# Mutating a minibinder against lumazine-binding protein

The binder covered an exposed strand of lumazine-binding protein and the N-terminal helix beside it. Isoleucines from both formed a hydrophobic patch, bordered by polar and mostly acidic side chains.

Target sequence: MSDIQAIAAAIDGYFNLMYDVDDDRFREVFADACIVHGMRDGKHTVRSAAEFRDFIRSRPSPASMRSPRDEGIISIEQTAPDLAIAKVRVRNGQTGFIDHLVFHRIDGKWLVTTKAFHVAQVFPAGT

Starting binder, 65 residues: VHVEVEWSPARYQSYLEQKQAAEREHASGRVSREEREYLAHLINELGFVLKLHLREKRNDEARQQ

Co-folded model of the target and the binder:
Amino acid sequence: MSDIQAIAAAIDGYFNLMYDVDDDRFREVFADACIVHGMRDGKHTVRSAAEFRDFIRSRPSPASMRSPRDEGIISIEQTAPDLAIAKVRVRNGQTGFIDHLVFHRIDGKWLVTTKAFHVAQVFPAGT
Amino acid sequence: VHVEVEWSPARYQSYLEQKQAAEREHASGRVSREEREYLAHLINELGFVLKLHLREKRNDEARQQ
């Protein structure tokens, strides 16, 4: 059985969280055990879910800055009833990211248990 | 199950043709009950995948304007 529709809905929840940074929604998107890996400016950074939550709360949200919103799903792959991987693109301010999201179905909910990202582009000022 | 959602006219057409082929087979009367159930599920999935592709097409068009 494919849960592509449910996984796409979970991805849309992730997009909304990244744009709005509505903290009440964080645990609806991320599993508590999630680890976030990033490659930025040649540096590998690692954050726990709690550390990542604090990090995004510490900065103005893209919504509060009225930043352009630009995101999309590249691919979804489900290999088990409770495991899926999505590749997505997300804009935060002037930086465009490619995010690789591992989802597990936990207590009936699709939650991000691993995020790995890299910078894919930098948008020109004024765009 | 693996779906590519990034917009491409060729990819969209390929999924559309798969859906249409499944619809023809489902309607044919030449398939077992198990095959009809599988085809009904596949048709529904491909319909959703096509909707995702159209959403990505609109996103691409917005970026190009």

All structures and effects described here are unverified predictions from a structural model, not measurements.

The binder's first strand and the following loop made backbone hydrogen bonds with target Ile74, Ile76 and Gln78. Its second helix set Phe48 against the target helix and extended charged side chains toward target Asp12, Asp70 and Arg89. This binder was the first working design. Every mutation below was in the binder, and each mutant was compared with the working design from which it was made.

## 1. His2Arg

Within the binder, the His2Arg change left predicted affinity about the same. Histidine had rested against target Glu77, and arginine kept that contact while adding a salt bridge. Binder His41 also met target Ser2. The new charge pair may have been worth little because water competes for such groups. The mutation was not kept.

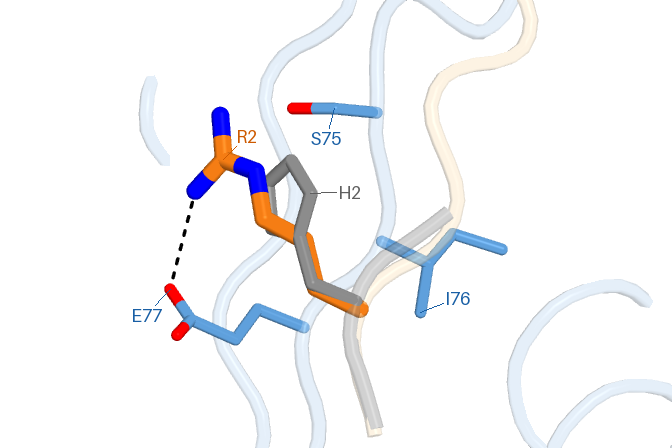
His2Arg near target Ser75, Ile76 and Glu77, with the old side chain gray, the new one orange and target residues blue. Dashes in these pictures mark polar contacts in a single prediction; the text goes by what most predictions agree on, which may be fewer bonds.

## 2. Glu6Leu and Phe48Leu

With Glu6Leu and Phe48Leu installed, the binder was predicted to be far inferior. Glu6 had made a backbone hydrogen bond with target Ile74, while Phe48 had covered target Ile4, Gln5 and Ala8. The mutant could not be placed reliably and was dropped. Loss of the broad aromatic face was a plausible cause, though neither mutation was tested alone.

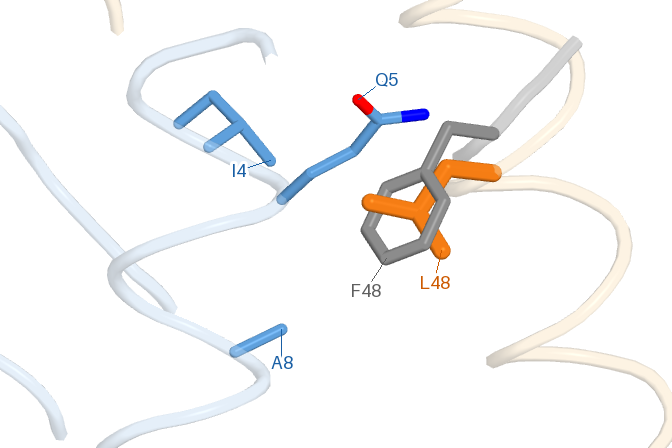
Phe48Leu beside target Ile4, Gln5 and Ala8.

## 3. Arg55Val and Arg63Val

Where Arg55Val and Arg63Val were made, modelled affinity fell sharply. The arginines had formed salt bridges with target Asp12 and Asp70, respectively. Short, uncharged valine could replace neither, which may explain the loss, although the mutant's position on the target was uncertain. Both arginines stayed.

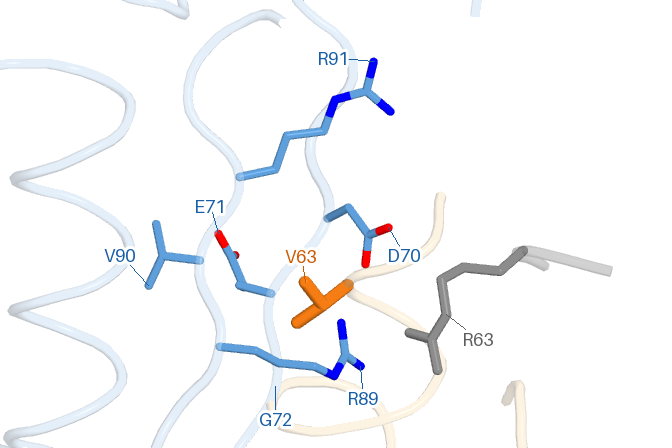
Arg63Val, laid onto the earlier design's pose, near target Asp70, Glu71 and Arg89.

## 4. Glu6Gln and Arg55Gly

When the binder carried Glu6Gln and Arg55Gly, its expected affinity fell. Glutamine removed a charge beside target Ile74. Glycine removed the side chain that had paired with target Asp12, and may also have loosened the binder's helix. No dependable structure emerged to distinguish these effects, and the pair was set aside.

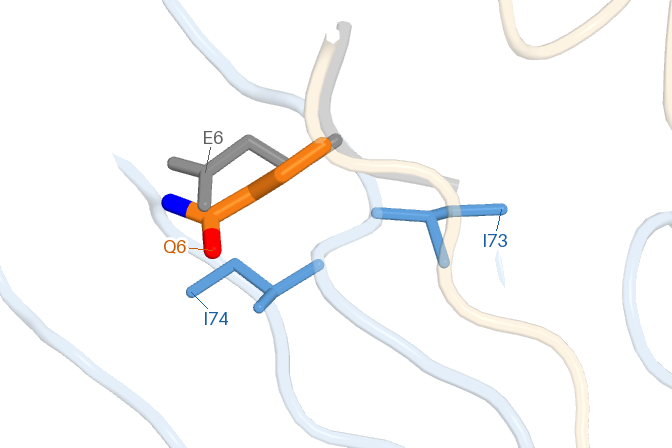
Glu6Gln beside target Ile73 and Ile74.

## 5. Leu52Phe

Leu52Phe greatly weakened predicted binding. Leucine had only grazed target Ala8, Ile73 and Ile76, but light contact need not mean room for a rigid ring. Crowding was one possible explanation, unconfirmed because the model found no convincing placement. Leucine was retained.

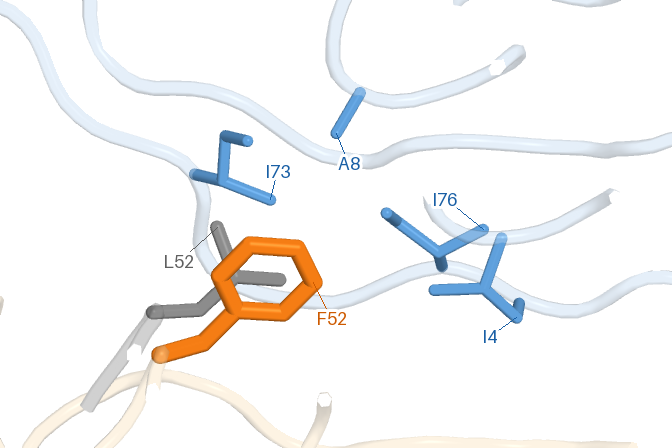
Leu52Phe among target Ile4, Ala8, Ile73 and Ile76.

## 6. Val1Met and Leu52Ala

The Val1Met and Leu52Ala mutant was classified as strongly affinity-reducing in the prediction. Val1 had touched target Ile4 and bonded to the backbone of target Gln78; the new contacts could not be established. Alanine at binder position 52 might have left a hollow over the hydrophobic patch, but methionine could also have contributed. Neither was kept.

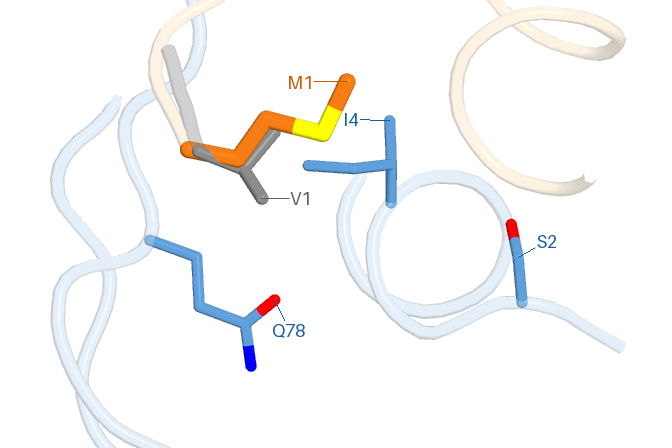
Val1Met near target Ser2, Ile4 and Gln78.

## 7. Phe48Val and Arg63Asp

Together, the Phe48Val and Arg63Asp changes greatly decreased computed affinity. Valine offered less surface to the target helix, and aspartate put a negative charge where arginine had paired with target Asp70. Either could have hurt, and the bound geometry was too uncertain to say more. The working design stood.

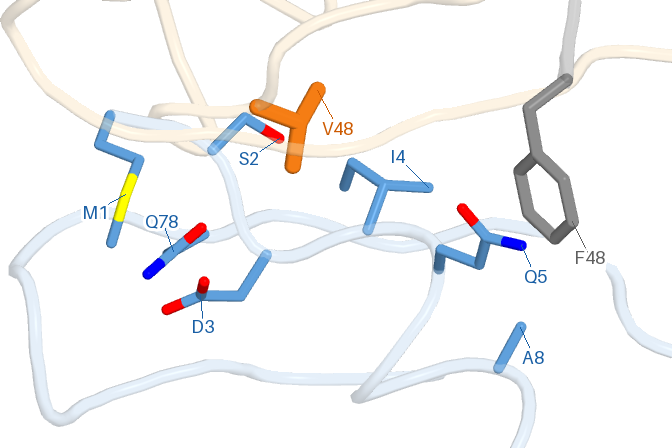
Phe48Val, superimposed on the earlier design's pose, near target Ile4, Gln5 and Ala8.

## 8. Val3Ile

With Val3Ile installed, the binder was predicted to be roughly equivalent. Like valine, isoleucine lay against target Ile76 and bonded to its backbone, while binder Glu45 lost its hydrogen bond to target Ser2. Both branched residues suit a strand, and the extra carbon found no new partner. Valine stayed.

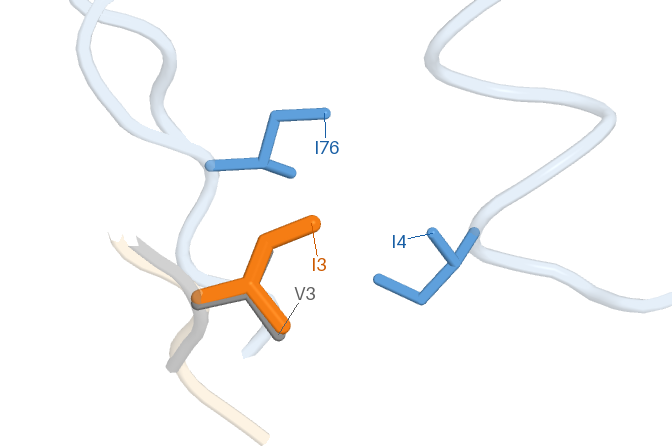
Val3Ile beside target Ile4 and Ile76.

## 9. Val1Phe

Where Val1Phe was made, predicted affinity climbed steeply. Valine had packed only against target Ile4, whereas the ring also reached target Ile7, Ile76 and Gln78. The backbone bond to target Gln78 survived, though binder Glu45 lost its hydrogen bond to target Ser2. The gain probably came from burying hydrophobic surface between the target's helix and strand. This mutant became the working design.

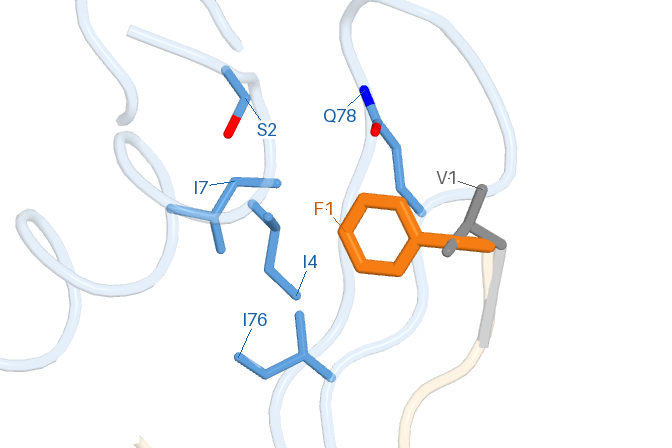
Val1Phe among target Ile4, Ile7, Ile76 and Gln78.

## 10. Val5Leu and Glu45Asp

When the binder carried Val5Leu and Glu45Asp, its expected affinity rose. Leucine kept valine's contact with target Ile73 and backbone bond to target Ile74, and extended to target Ile76. Aspartate stayed against target Ile4 and restored the hydrogen bond to target Ser2. Either gain might have outweighed the loss of binder Glu6's backbone bond to target Ile74. Both mutations were carried forward.

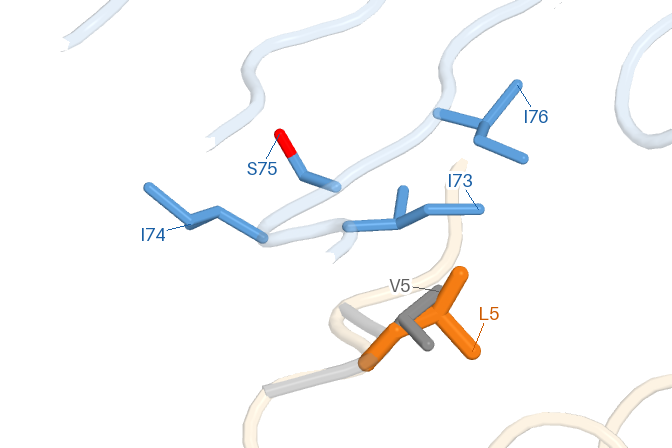
Val5Leu alongside target Ile73, Ile74, Ser75 and Ile76.

## 11. His2Lys and Phe48Thr

His2Lys with Phe48Thr weakened modelled binding. Lysine lay against target Glu77, as histidine had. Threonine gained a hydrogen bond to target Gln5 but no longer reached target Ala8, and binder Phe1 lost contact with target Ile7. Reduced hydrophobic packing seemed the likelier cause, and the pair was discarded.

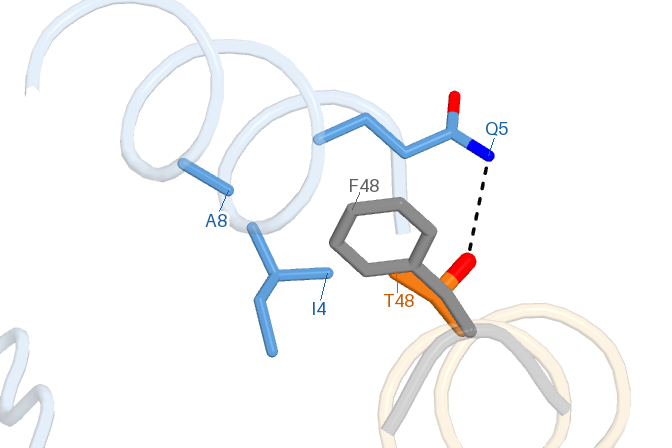
Phe48Thr beside target Ile4, Gln5 and Ala8.

## 12. Glu4Leu and Val49Met

The prediction classed Glu4Leu with Val49Met as strongly affinity-reducing. Binder position 4 only brushed target Ile74 and Ser75 before and after, while methionine pressed more closely on target Ile4 than valine had. These contacts did not explain the loss. The working design was unchanged.

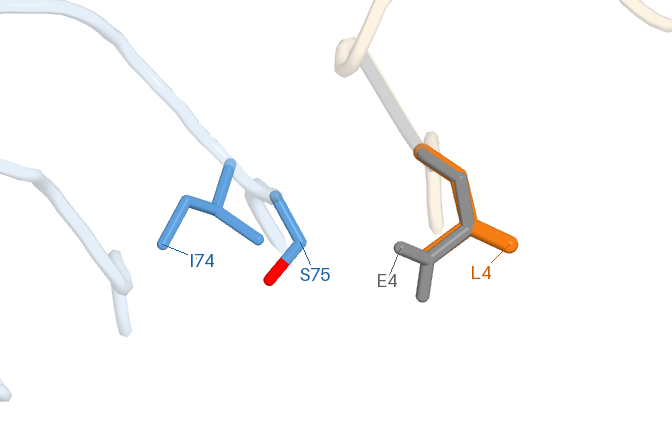
Glu4Leu near target Ile74 and Ser75.

## 13. Glu56Gln and Asn59Met

Within the binder, the Glu56Gln and Asn59Met changes increased predicted affinity. Glu56 had contacted target Gly72 and Ile73, bonded to the latter's backbone and formed a salt bridge with target Arg89; glutamine merely skimmed this region. Methionine replaced asparagine's hydrogen bond to the backbone of target Glu71 with packing against that residue.

The contacts alone did not explain the gain. Perhaps the old polar bonds had not repaid the cost of stripping water from those groups. Both mutations entered the working design.

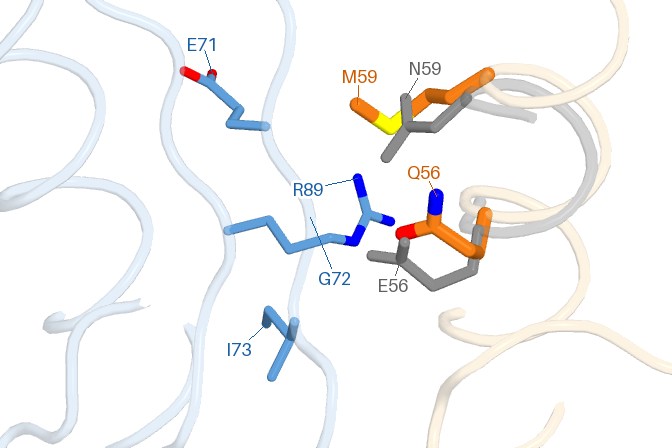
Glu56Gln and Asn59Met near target Glu71, Gly72, Ile73 and Arg89.

## 14. Glu4Leu and Phe48Ser

With Glu4Leu and Phe48Ser installed, the binder was computed to be far poorer. Binder position 4 remained peripheral. Serine hydrogen-bonded to target Gln5 but left target Ala8 to binder Leu52. Binder Phe1 and Met59 lost their packing on target Ile7 and Glu71, respectively, and binder Asp45 lost its bond to target Ser2. This suggested a widely loosened interface, and neither mutation was kept.

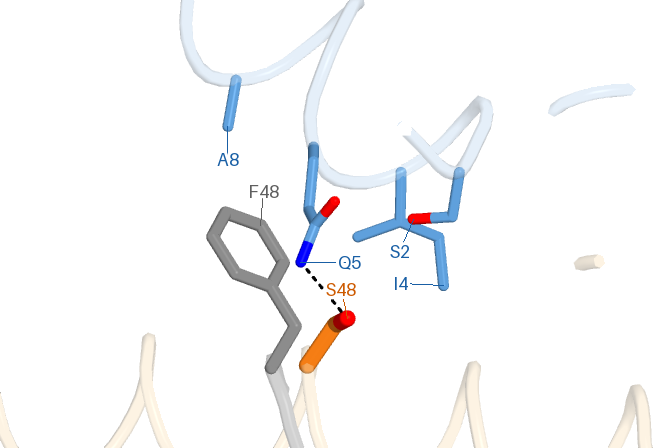
Phe48Ser near target Ser2, Ile4, Gln5 and Ala8.

## 15. Phe48Gln

Phe48Gln severely weakened predicted binding. Of the ring's partners, glutamine retained only target Gln5. Binder Leu52 picked up target Ala8, but binder Phe1 again lost target Ile7. This single mutation isolated the importance of Phe48, which appeared both to cover the target helix and to help keep Phe1 seated. Phenylalanine stayed.

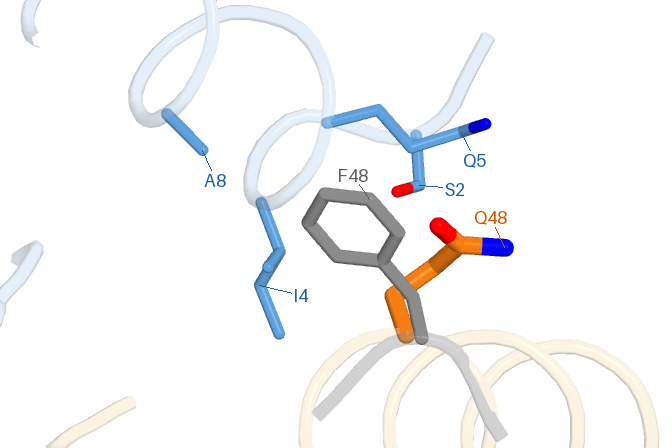
Phe48Gln beside target Ser2, Ile4, Gln5 and Ala8.

## 16. His2Ile and Leu5Trp

When the binder carried His2Ile and Leu5Trp, its expected affinity dropped steeply. Leu5 had fitted against target Ile73 and Ile76, where tryptophan may have been too bulky. Isoleucine also removed a polar neighbour of target Glu77. Without a trustworthy complex, both explanations remained tentative. The mutant was dropped.

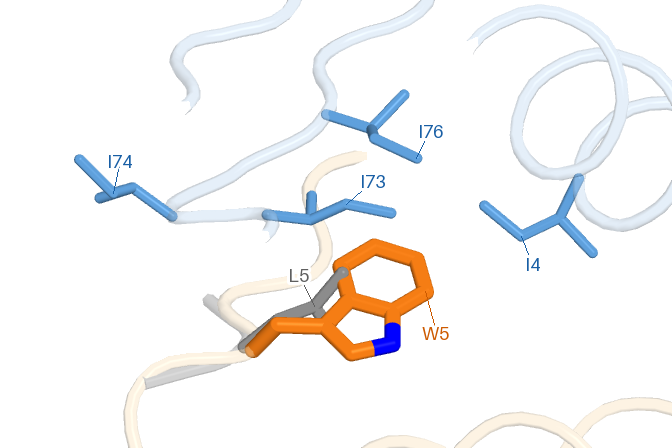
Leu5Trp among target Ile4, Ile73, Ile74 and Ile76.

## 17. Asp45Glu and Phe48Gln

Asp45Glu with Phe48Gln greatly weakened modelled binding. Glutamate kept the hydrogen bond to target Ser2 but left target Ile4, while glutamine touched target Ile4 and Gln5 without reaching Ala8. Binder Leu52 gained target Ile4 and Ala8, and binder Phe1 lost target Ile7. Phe48Gln alone had already caused a large predicted loss, and glutamate did not rescue it. Neither was adopted.

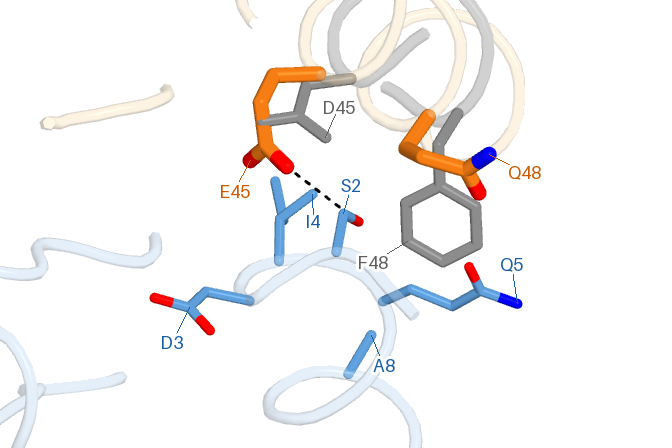
Phe48Gln and Asp45Glu near target Ser2, Ile4, Gln5 and Ala8.

## 18. Phe1Leu and His2Tyr

The Phe1Leu and His2Tyr mutant was predicted to be affinity-reducing. Leucine preserved the backbone bond to target Gln78 but none of the ring's packing, and binder Val3 lost contact with target Ile4. Tyrosine touched target Ser75 as well as Glu77, apparently without compensating. The working design was retained.

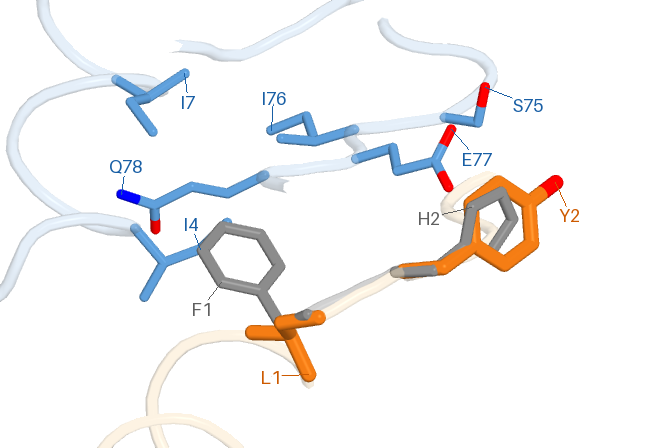
Phe1Leu and His2Tyr near target Ile4, Ile7, Ser75, Ile76, Glu77 and Gln78.

## 19. Phe48Ala and Arg63Leu

The Phe48Ala and Arg63Leu changes greatly decreased computed affinity. Alanine touched only target Gln5, and leucine stayed against target Asp70 without the salt bridge. Although binder Leu52 gained target Ala8, binder Phe1 and Val3 lost target Ile7 and Ile4, respectively. Lost packing and lost charge pairing could both have contributed, and the pair was rejected.

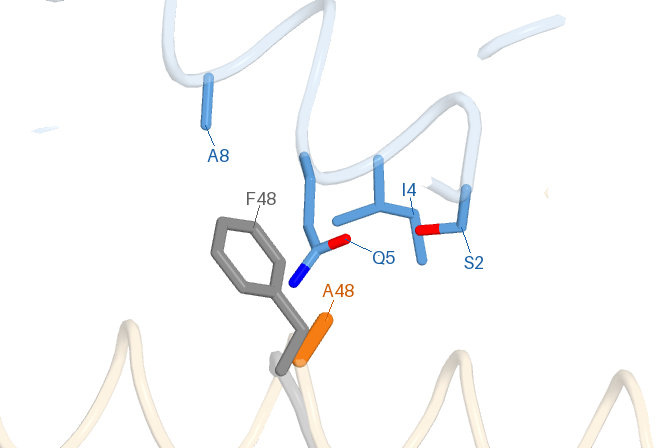
Phe48Ala beside target Ser2, Ile4, Gln5 and Ala8.

## The final design and what the target favored

The best design was mutant 13, which carried Val1Phe, Val5Leu, Glu45Asp, Glu56Gln and Asn59Met. It was predicted to bind far better than the start, and its interface was modelled with confidence.

Final sequence: FHVELEWSPARYQSYLEQKQAAEREHASGRVSREEREYLAHLINDLGFVLKLHLRQKRMDEARQQ

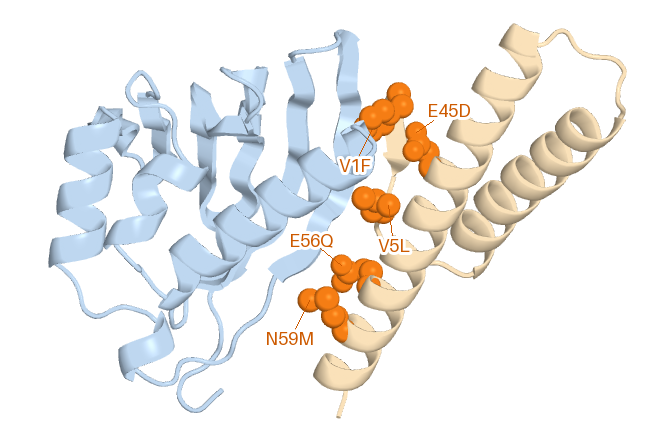
The whole final complex, with the target pale blue, the binder pale orange and side chains that differ from the start as orange spheres.

Above all, the predictions favored phenylalanine at binder positions 1 and 48. The first spanned target Ile4, Ile7, Ile76 and Gln78, and the second covered target Ile4, Gln5 and Ala8. They also favored backbone pairing along the target strand, with medium-sized aliphatic side chains facing its isoleucines: valine or isoleucine at binder position 3 and leucine at 5. Binder position 2 accepted histidine or arginine about equally.

At the rim, the favored binder set Asp45 by target Ser2, Arg55 by target Asp12 and Arg63 by target Asp70, with neutral Gln56 and Met59 near target Glu71. These preferences, like that for Leu5, rested on paired mutations and were less certain individually.

The predictions argued against smaller or polar replacements for binder Phe48, even those that added a hydrogen bond, and against phenylalanine at position 52. More tentatively, they disfavored shrinking Phe1 or Leu52, placing tryptophan at position 5 and removing the rim arginines. Overall, they rewarded well-fitted cover of the isoleucine patch more than additional polar bonds.